Designing a minibinder against a bacterial DUF2071 domain-containing protein

The target was a bacterial DUF2071 domain-containing protein, with this sequence: MVNYVMDPAVLRPLVPRGVELDLWQGEALVSMVGFLFLDTRVLGVPIPFHRDFEEVNLRFYVRRETPEGWRRGVIFVREIVPRWAIASLARGLYNEPYLACPMRHHLTAGTCEYGWHFAGRWNSLSAEFRGEPVLLGEGSAEEFIFEHYWGYTRLRDGSTAEYQVEHPRWRAWTAENPRLEGDMTALYGAEFAQALGRAPVSAFLAEGSAISVRKGAGVRGGGGGTSNIERPTVSTSSRS

The starting minibinder had this sequence: SKMLDLFEKKLLEVVKDEDKDYVKDGFSEIRKALDDGDIAKFIFLMPKYDDEFVKKLPAFWEVATDADLELQ

Predicted starting complex, target first:
């Protein structure tokens, strides 16, 4: 994960109803995240042809107050995957901002790289790391980022869907020499490209684990009724 | 769905005449599963045709990316 300061005025139009920006020391953060989905299942069934695949996403951080306290979550600006079917299903069922394009990855001892082909060129997100992962210290930017176990999506009817991602607390490496290369203006527009062109405020790799996603809301239209399709448990292993 | 219609239209514009029936038949099968409410079949067919289109149709990625941008 490579993390940048972002102008909150650019993010506010993207915040769905019922949530607000979550700030780190008074600043809004955005993250470029690369990882692998491994052994992905839908409805408890392995997906044929699509078990393992890359994702690169751009996201920002929000929170919602509840009687039980604050729920801290993420909103995706764009999610890039190498699977047309995954992108189409996620957009159609959940209104998630997926983009399908060719992708590649290169994972070695001490190096992590994700590439994607868009608008006639390869783009990449890479970093280096050493030693053993550690639990992050209280008050760090990395801890702030990891404390977001919720996801929020604006639905087509203007309502907000909320889902919970379940995983154990991850250990992380501090990333060295983080690099983001390509045409960020073509992908994200000028305001995001400007922020992503600055020096990152932090970068790290998460150890990852099996994860599950609970209580996704997808409303399928049909005959004057509203039906909710709960997102099935998704089991995967990830490495950023 | 409107997304499937857009995708099929764009793909038919760039594939060779010999592949047009293959594309049409694939989307017809996907739509039938969706119209019948057969969610399990729909979830199976989408990855199946994704894999097949990637392998057989050289222009597939350009169409996939362009359609996703248009639906944004």
């Amino acid at each position: 994960m490579v993390n940048y300061v972002m102008d909150p005025a650019v993010l506010r139009p993207l915040v769905p109803r019922g949530v607000e920006l979550d700030l780190w020391q008074g600043e809004a953060l955005v993250s470029m995240v690369g990882f692998l989905f491994l052994d992905t299942r839908v409805l408890g069934v392995p997906i044929p042809f699509h078990r393992d695949f890359e994702e690169v996403n751009l996201r920002f951080y929000v929170r919602r107050e509840t009687p039980e306290g604050w729920r801290r979550g993420v909103i995706f600006v764009r999610e890039i995957v190498p699977r047309w079917a995954i992108a189409s299903l996620a957009r159609g069922l959940y209104n998630e901002p997926y983009l399908a394009c060719p992708m590649r990855h290169h994972l070695t001892a001490g190096t992590c790289e994700y590439g994607w082909h868009f608008a006639g060129r390869w783009n990449s997100l890479s970093a280096e790391f050493r030693g053993e992962p550690v639990l992050l210290g209280e008050g760090s930017a990395e801890e702030f980022i990891f404390e977001h176990y919720w996801g929020y999506t604006r639905l087509r009817d203007g309502s907000t869907a909320e889902y919970q991602v379940e995983h154990p607390r991850w250990r992380a490496w501090t990333a060295e020499n983080p690099r983001l290369e390509g045409d960020m203006t073509a992908l994200y527009g000028a305001e995001f490209a400007q922020a992503l062109g600055r020096a990152p405020v932090s970068a790290f790799l998460a150890e990852g684990s099996a994860i599950s996603v609970r209580k996704g809301a997808g409303v399928r239209g049909g005959g004057g009724g509203t039906s909710n399709i709960e997102r099935p448990t998704v089991s995967t292993s990830s490495r950023s | 769905s409107k997304m499937l219609d857009l995708f099929e239209k764009k793909l038919l514009e760039v594939v060779k005449d010999e592949d047009k029936d293959y594309v049409k038949d694939g989307f017809s099968e996907i739509r039938k599963a969706l119209d019948d409410g057969d969610i399990a079949k729909f979830i199976f067919l989408m990855p199946k045709y994704d894999d097949e289109f990637v392998k057989k149709l050289p222009a597939f990625w350009e169409v996939a990316t362009d359609a996703d941008l248009e639906l944004q």

All structures and binding effects here were computed rather than measured, so read them as predictions.

The first variant, F60A, removed a ring on the binder's fourth helix that rested against target Trp84. Compared with the starting design, the first incumbent, its predicted binding was weaker. It could not be placed reliably on the target, perhaps because alanine left part of the large tryptophan uncovered.

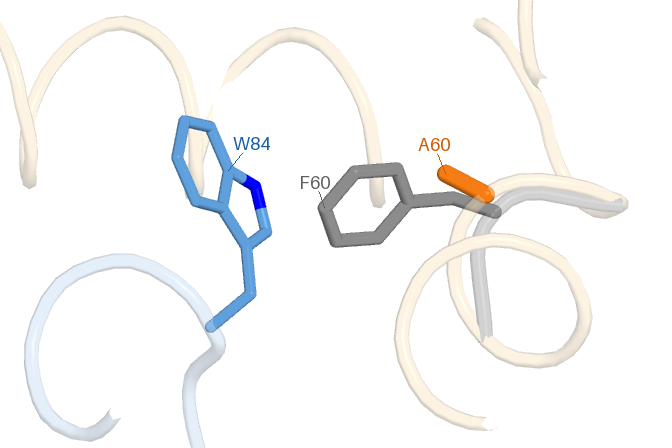
F60A beside target Trp84, with the old side chain in gray, the new one in orange and the target in blue. Here and below, any dashes link polar atoms that lie close in one sampled model; the text counts only contacts that most of the models share.

L71V shortened a leucine near the binder's C-terminus that lay against target Arg91. This variant was predicted to lower affinity. Valine still touched Arg91, but its shorter, beta-branched side chain probably fitted the arginine less well.

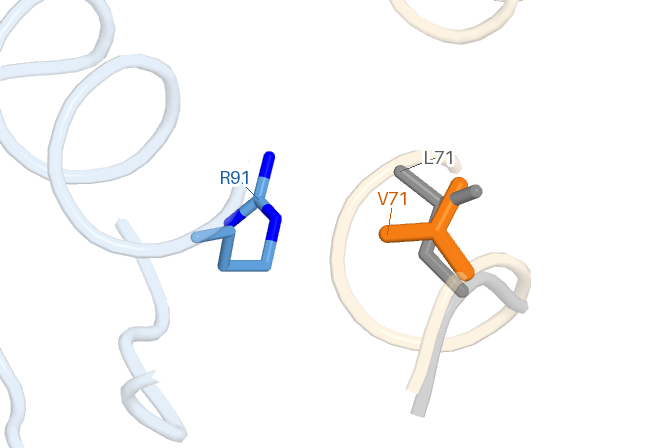
L71V beside target Arg91.

L71S swapped the same leucine, and its nonpolar contact with Arg91, for a small polar residue. Weighed against the incumbent, its modelled binding was judged worse. Serine hydrogen-bonded to Arg91, and binder Gln72 also settled against that arginine, but these gains apparently did not repay the loss of leucine's packing.

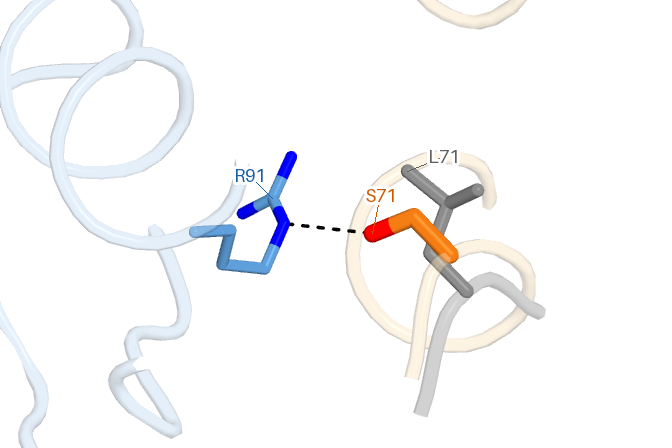
L71S beside target Arg91.

I39D put a charge on the binder's third helix, replacing an isoleucine that had no lasting contact with the target. Predicted binding trailed far behind the incumbent's, and no dependable binding mode emerged. Interface contacts did not explain this, though the isoleucine may have supported the binder's own fold.

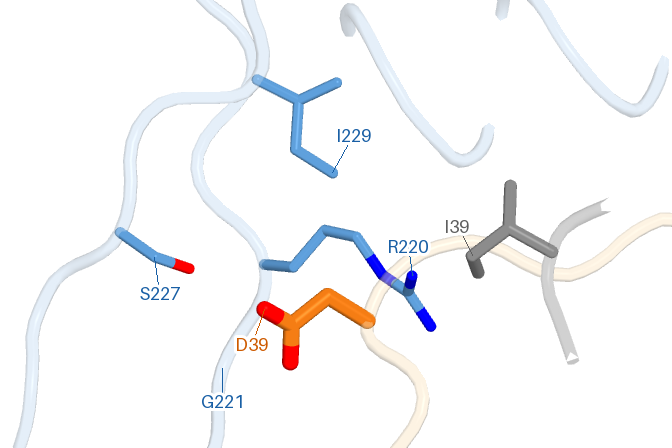
I39D overlaid on the incumbent's pose, with target Arg220, Gly221, Ser227 and Ile229.

F7D replaced a phenylalanine on the binder's first helix that leaned on target Trp84. Against the incumbent, computed binding was much weaker. The complex became uncertain, plausibly because a carboxylate is costly to bury and offers tryptophan little nonpolar surface.

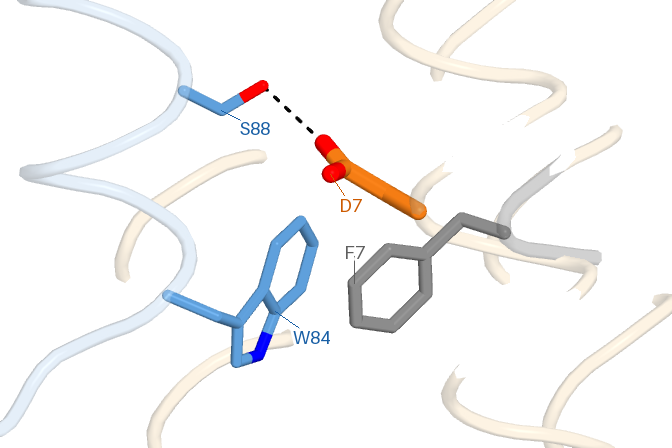
F7D with target Trp84 and Ser88.

Y49Q changed a tyrosine on the binder's third helix that did not consistently touch the target. The variant was predicted to reduce affinity sharply, and its position on the target was unclear. No direct contact accounted for the drop, but the ring might have helped hold the binder's helices together.

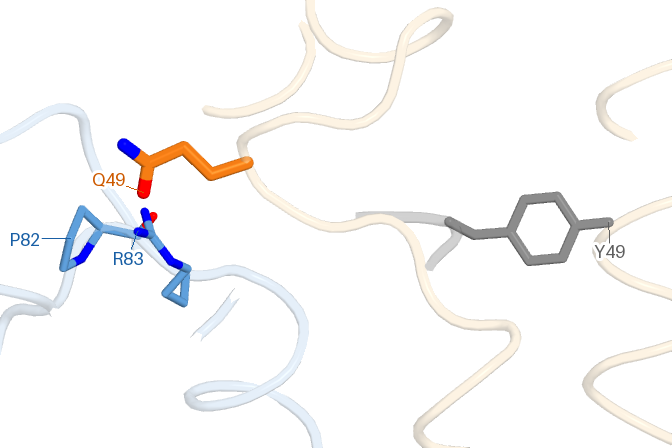
Y49Q overlaid on the incumbent's pose, with target Pro82 and Arg83.

L71Y placed an aromatic ring where the binder's leucine met target Arg91. Set beside the incumbent, it was judged worse in predicted binding, and it gave no trustworthy complex. With valine, serine and tyrosine all falling short, leucine's size and shape seemed to suit this spot.

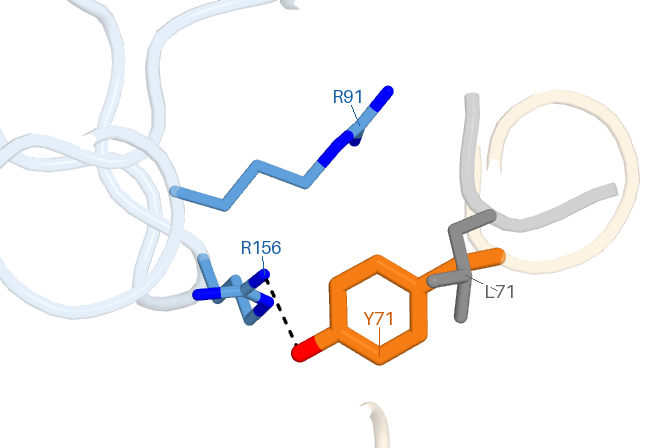
L71Y with target Arg91 and Arg156.

F27Y added a hydroxyl to a ring on the binder's second helix that contacted target Trp84. Modelled binding fell far short of the incumbent's. No clear bound arrangement was found, suggesting that the hydroxyl lacked either room or a hydrogen-bond partner among the nonpolar side chains.

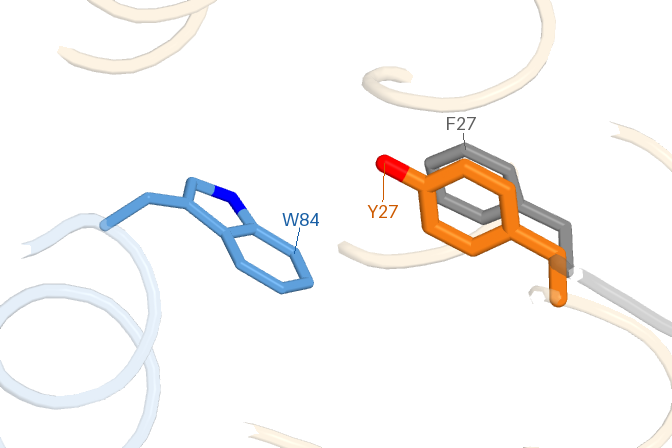
F27Y beside target Trp84.

K48F made an aromatic residue of the third-helix lysine that lay against target Phe49. Relative to the incumbent, predicted binding was far weaker. Pairing two rings can be favorable, but this variant could not be positioned with confidence. The site may have needed lysine's flexibility or charge.

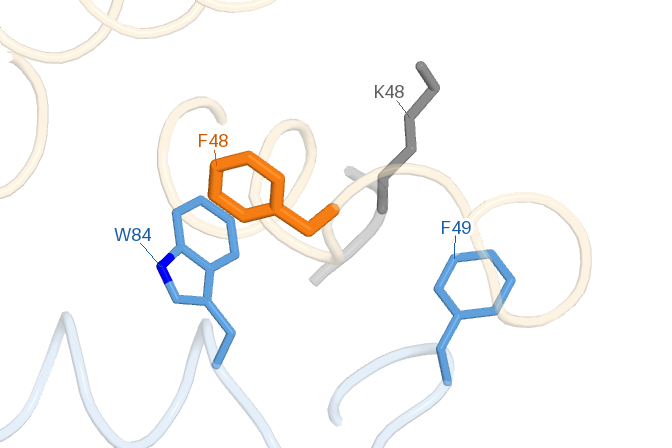
K48F overlaid on the incumbent's pose, with target Phe49 and Trp84.

F44W enlarged the third-helix ring that sat on target Pro48. This variant was predicted to preserve affinity. Tryptophan touched the same proline and found no new partner, so its extra surface seemingly added little. The starting design remained the incumbent.

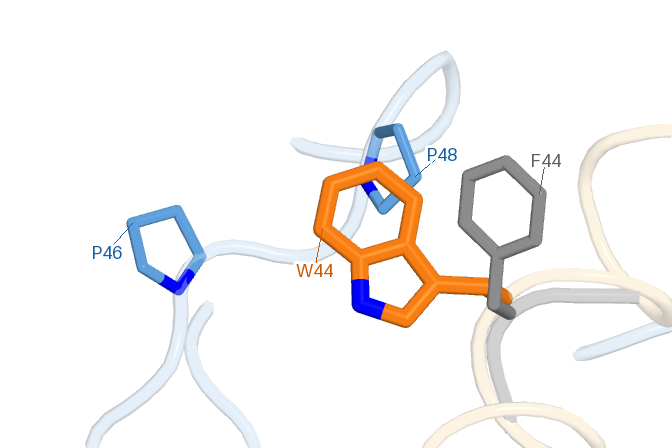
F44W with target Pro46 and Pro48.

D51E lengthened an acidic side chain on the binder's third helix that touched target Phe49. In comparison with the incumbent, its computed binding was judged better. Glutamate kept the same partner, so the contacts offered no clear explanation, although an extra methylene may have let it lie more comfortably along the ring. D51E was carried forward.

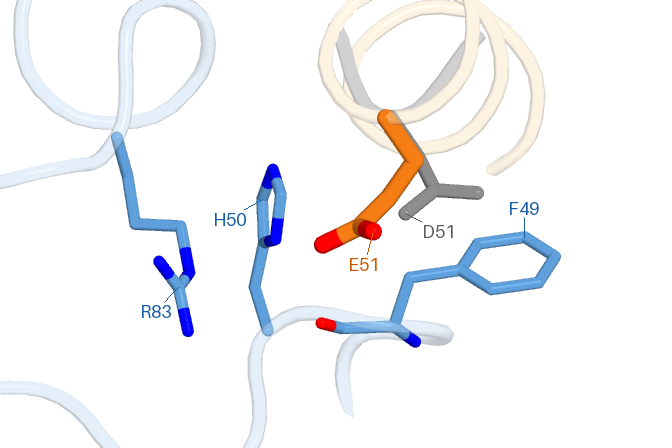
D51E with target Phe49, His50 and Arg83.

M46V replaced a third-helix methionine that nestled against target Trp84 and Ala85. Predicted binding lagged far behind that of the new incumbent, with no convincing placement on the target. Valine lacks methionine's reach and is less at home in a helix, and either could have mattered.

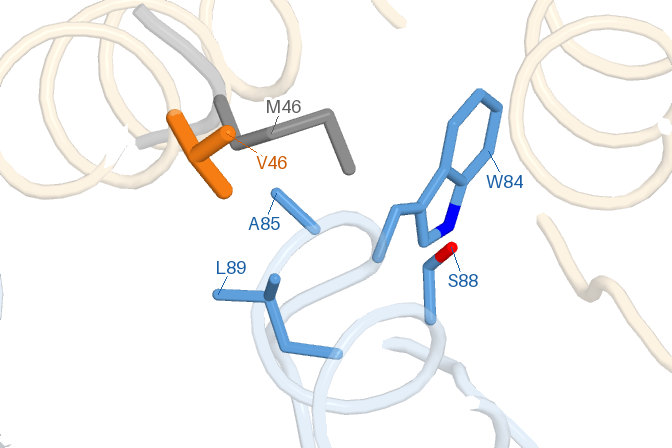
M46V with target Trp84, Ala85, Ser88 and Leu89.

F7L exchanged the binder's first-helix ring against target Trp84 for a smaller nonpolar group. Versus the incumbent, modelled binding was weaker. Leucine still reached Trp84, binder Ala64 joined it there, and binder Pro47 picked up target Pro48, but binder Phe27 lost touch with the tryptophan. The cluster had apparently rearranged into a poorer fit. Together with F7D, this suggested that nonpolar character helped and the full ring helped more.

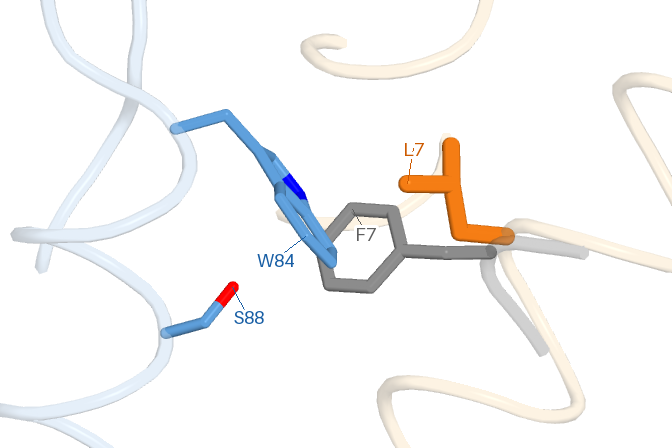
F7L with target Trp84 and Ser88.

P47A removed a proline within the binder's third helix that contacted target Ile47, Phe49, His50 and Ala85. The variant was predicted to enhance affinity. Alanine touched target Pro48 and His50, while binder Ile43 gained a contact with target Leu89. Proline cannot donate a backbone hydrogen bond, so alanine may have let the helix relax into a better fit. P47A joined D51E in the incumbent.

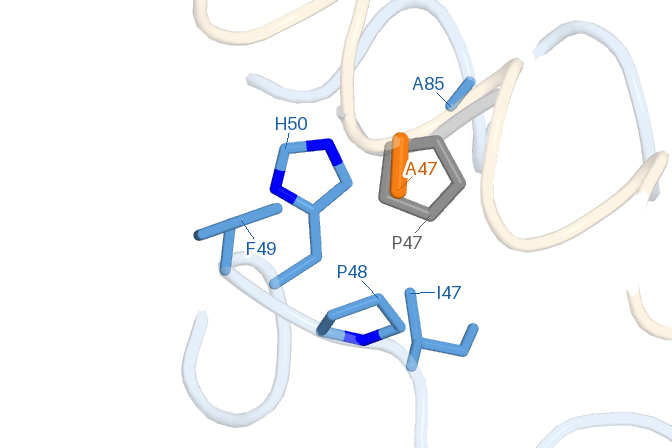
P47A with target Ile47, Pro48, Phe49, His50 and Ala85.

L69Q introduced an amide where a fourth-helix leucine covered Leu99 and Phe118 on the target's strands. Assessed against the incumbent, its predicted binding was far worse. Glutamine kept Phe118 but lost Leu99, and a backbone hydrogen bond linking binder Asp68 to target Arg91 disappeared. This greasy patch probably needed a nonpolar partner to anchor the end of the helix.

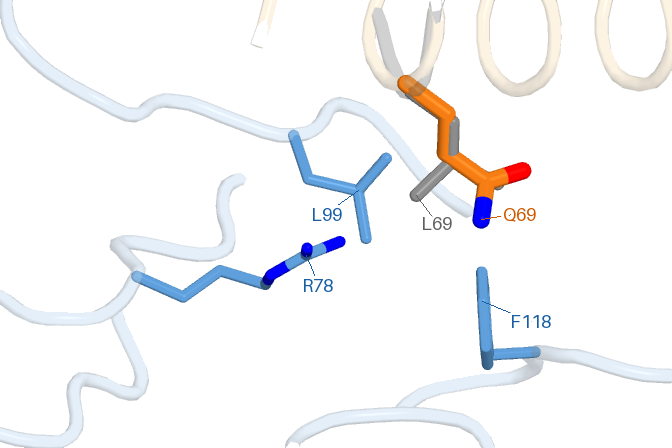
L69Q with target Arg78, Leu99 and Phe118.

I30F enlarged a second-helix isoleucine that only grazed target Trp84. Computed binding trailed the incumbent's. The new ring did pack against Trp84, so the contacts alone did not explain the loss. It may have crowded the binder side chains already gathered there.

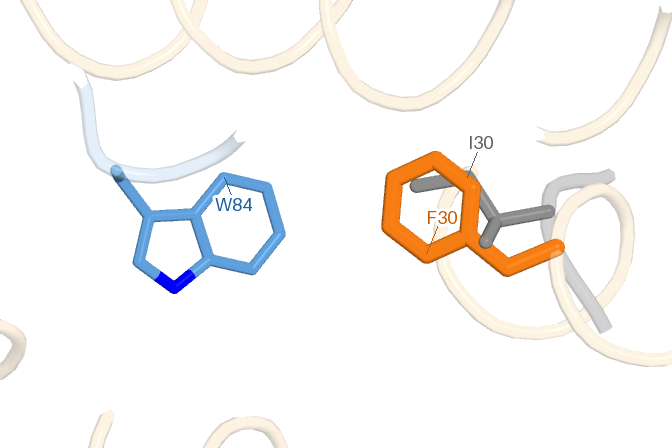
I30F beside target Trp84.

W61Q replaced a fourth-helix tryptophan that spread over target Pro82, Ala100, Cys101 and Pro102. Predicted binding surpassed that of the incumbent. Glutamine stayed against Pro102 and hydrogen-bonded to the backbone of Ala100. Elsewhere, binder Glu51 formed a salt bridge with target Arg83, binder Ile43 reached target Val45, and binder Ala64 met target Trp84, while binder Asp50 gave up its hydrogen bond and packing with target His50. The slimmer side chain likely satisfied an exposed backbone group and let the binder reseat itself. The change was kept.

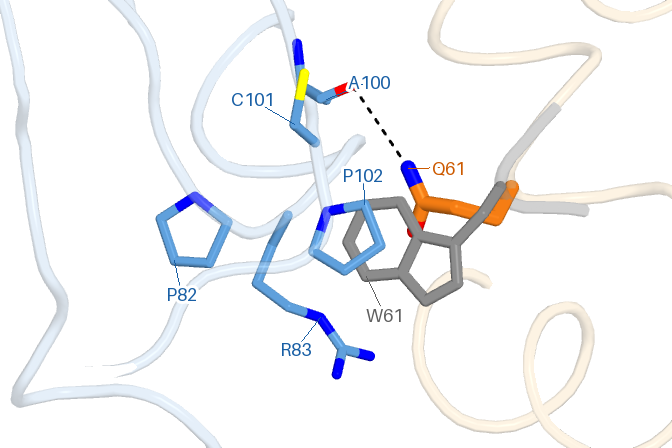
W61Q with target Pro82, Arg83, Ala100, Cys101 and Pro102.

The best design overall combined P47A, D51E and W61Q. It was predicted to bind far better than the starting design, through a confidently modelled interface, and had this sequence: SKMLDLFEKKLLEVVKDEDKDYVKDGFSEIRKALDDGDIAKFIFLMAKYDEEFVKKLPAFQEVATDADLELQ

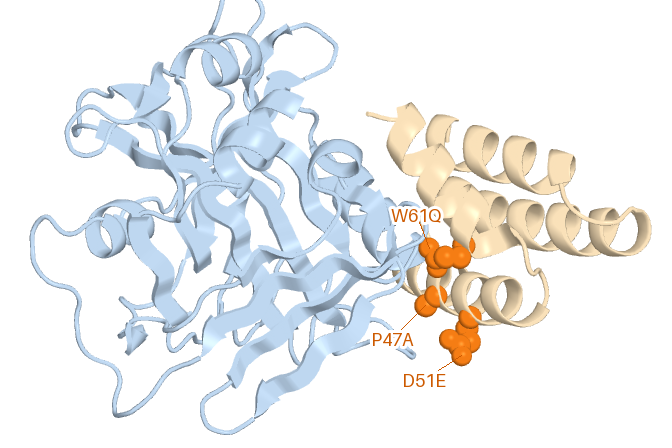
The whole final complex, with the target in pale blue, the binder in pale orange and the side chains from P47A, D51E and W61Q as orange spheres.

The predictions favored, above all, a close-fitting nonpolar cradle for target Trp84, built from binder Phe7, Phe27, Met46 and Phe60, with Ala64 alongside. Phenylalanine was preferred at 7, 27 and 60, and the long, flexible methionine at 46. A second nonpolar anchor placed binder Leu69 on target Leu99 and Phe118, while leucine at 71 was the best tested partner for target Arg91. At binder position 44, either phenylalanine or tryptophan served against target Pro48.

Around those anchors, the models favored a helix-friendly alanine at binder position 47, a glutamate at 51 within reach of target Arg83, and a glutamine at 61 that could bond to the backbone of target Ala100. Binder Thr65 and Asp68 also bonded to that backbone, and binder Asp50 to the backbone of target Trp84 and Ala85, though these binder positions were never varied.

The predictions argued against putting charged or polar groups into the nonpolar anchors, shrinking the side chains around target Trp84, or adding aromatic bulk at binder positions 30, 48 and 71. They also favored keeping binder Ile39 and Tyr49, which mattered greatly even without a steady hold on the target.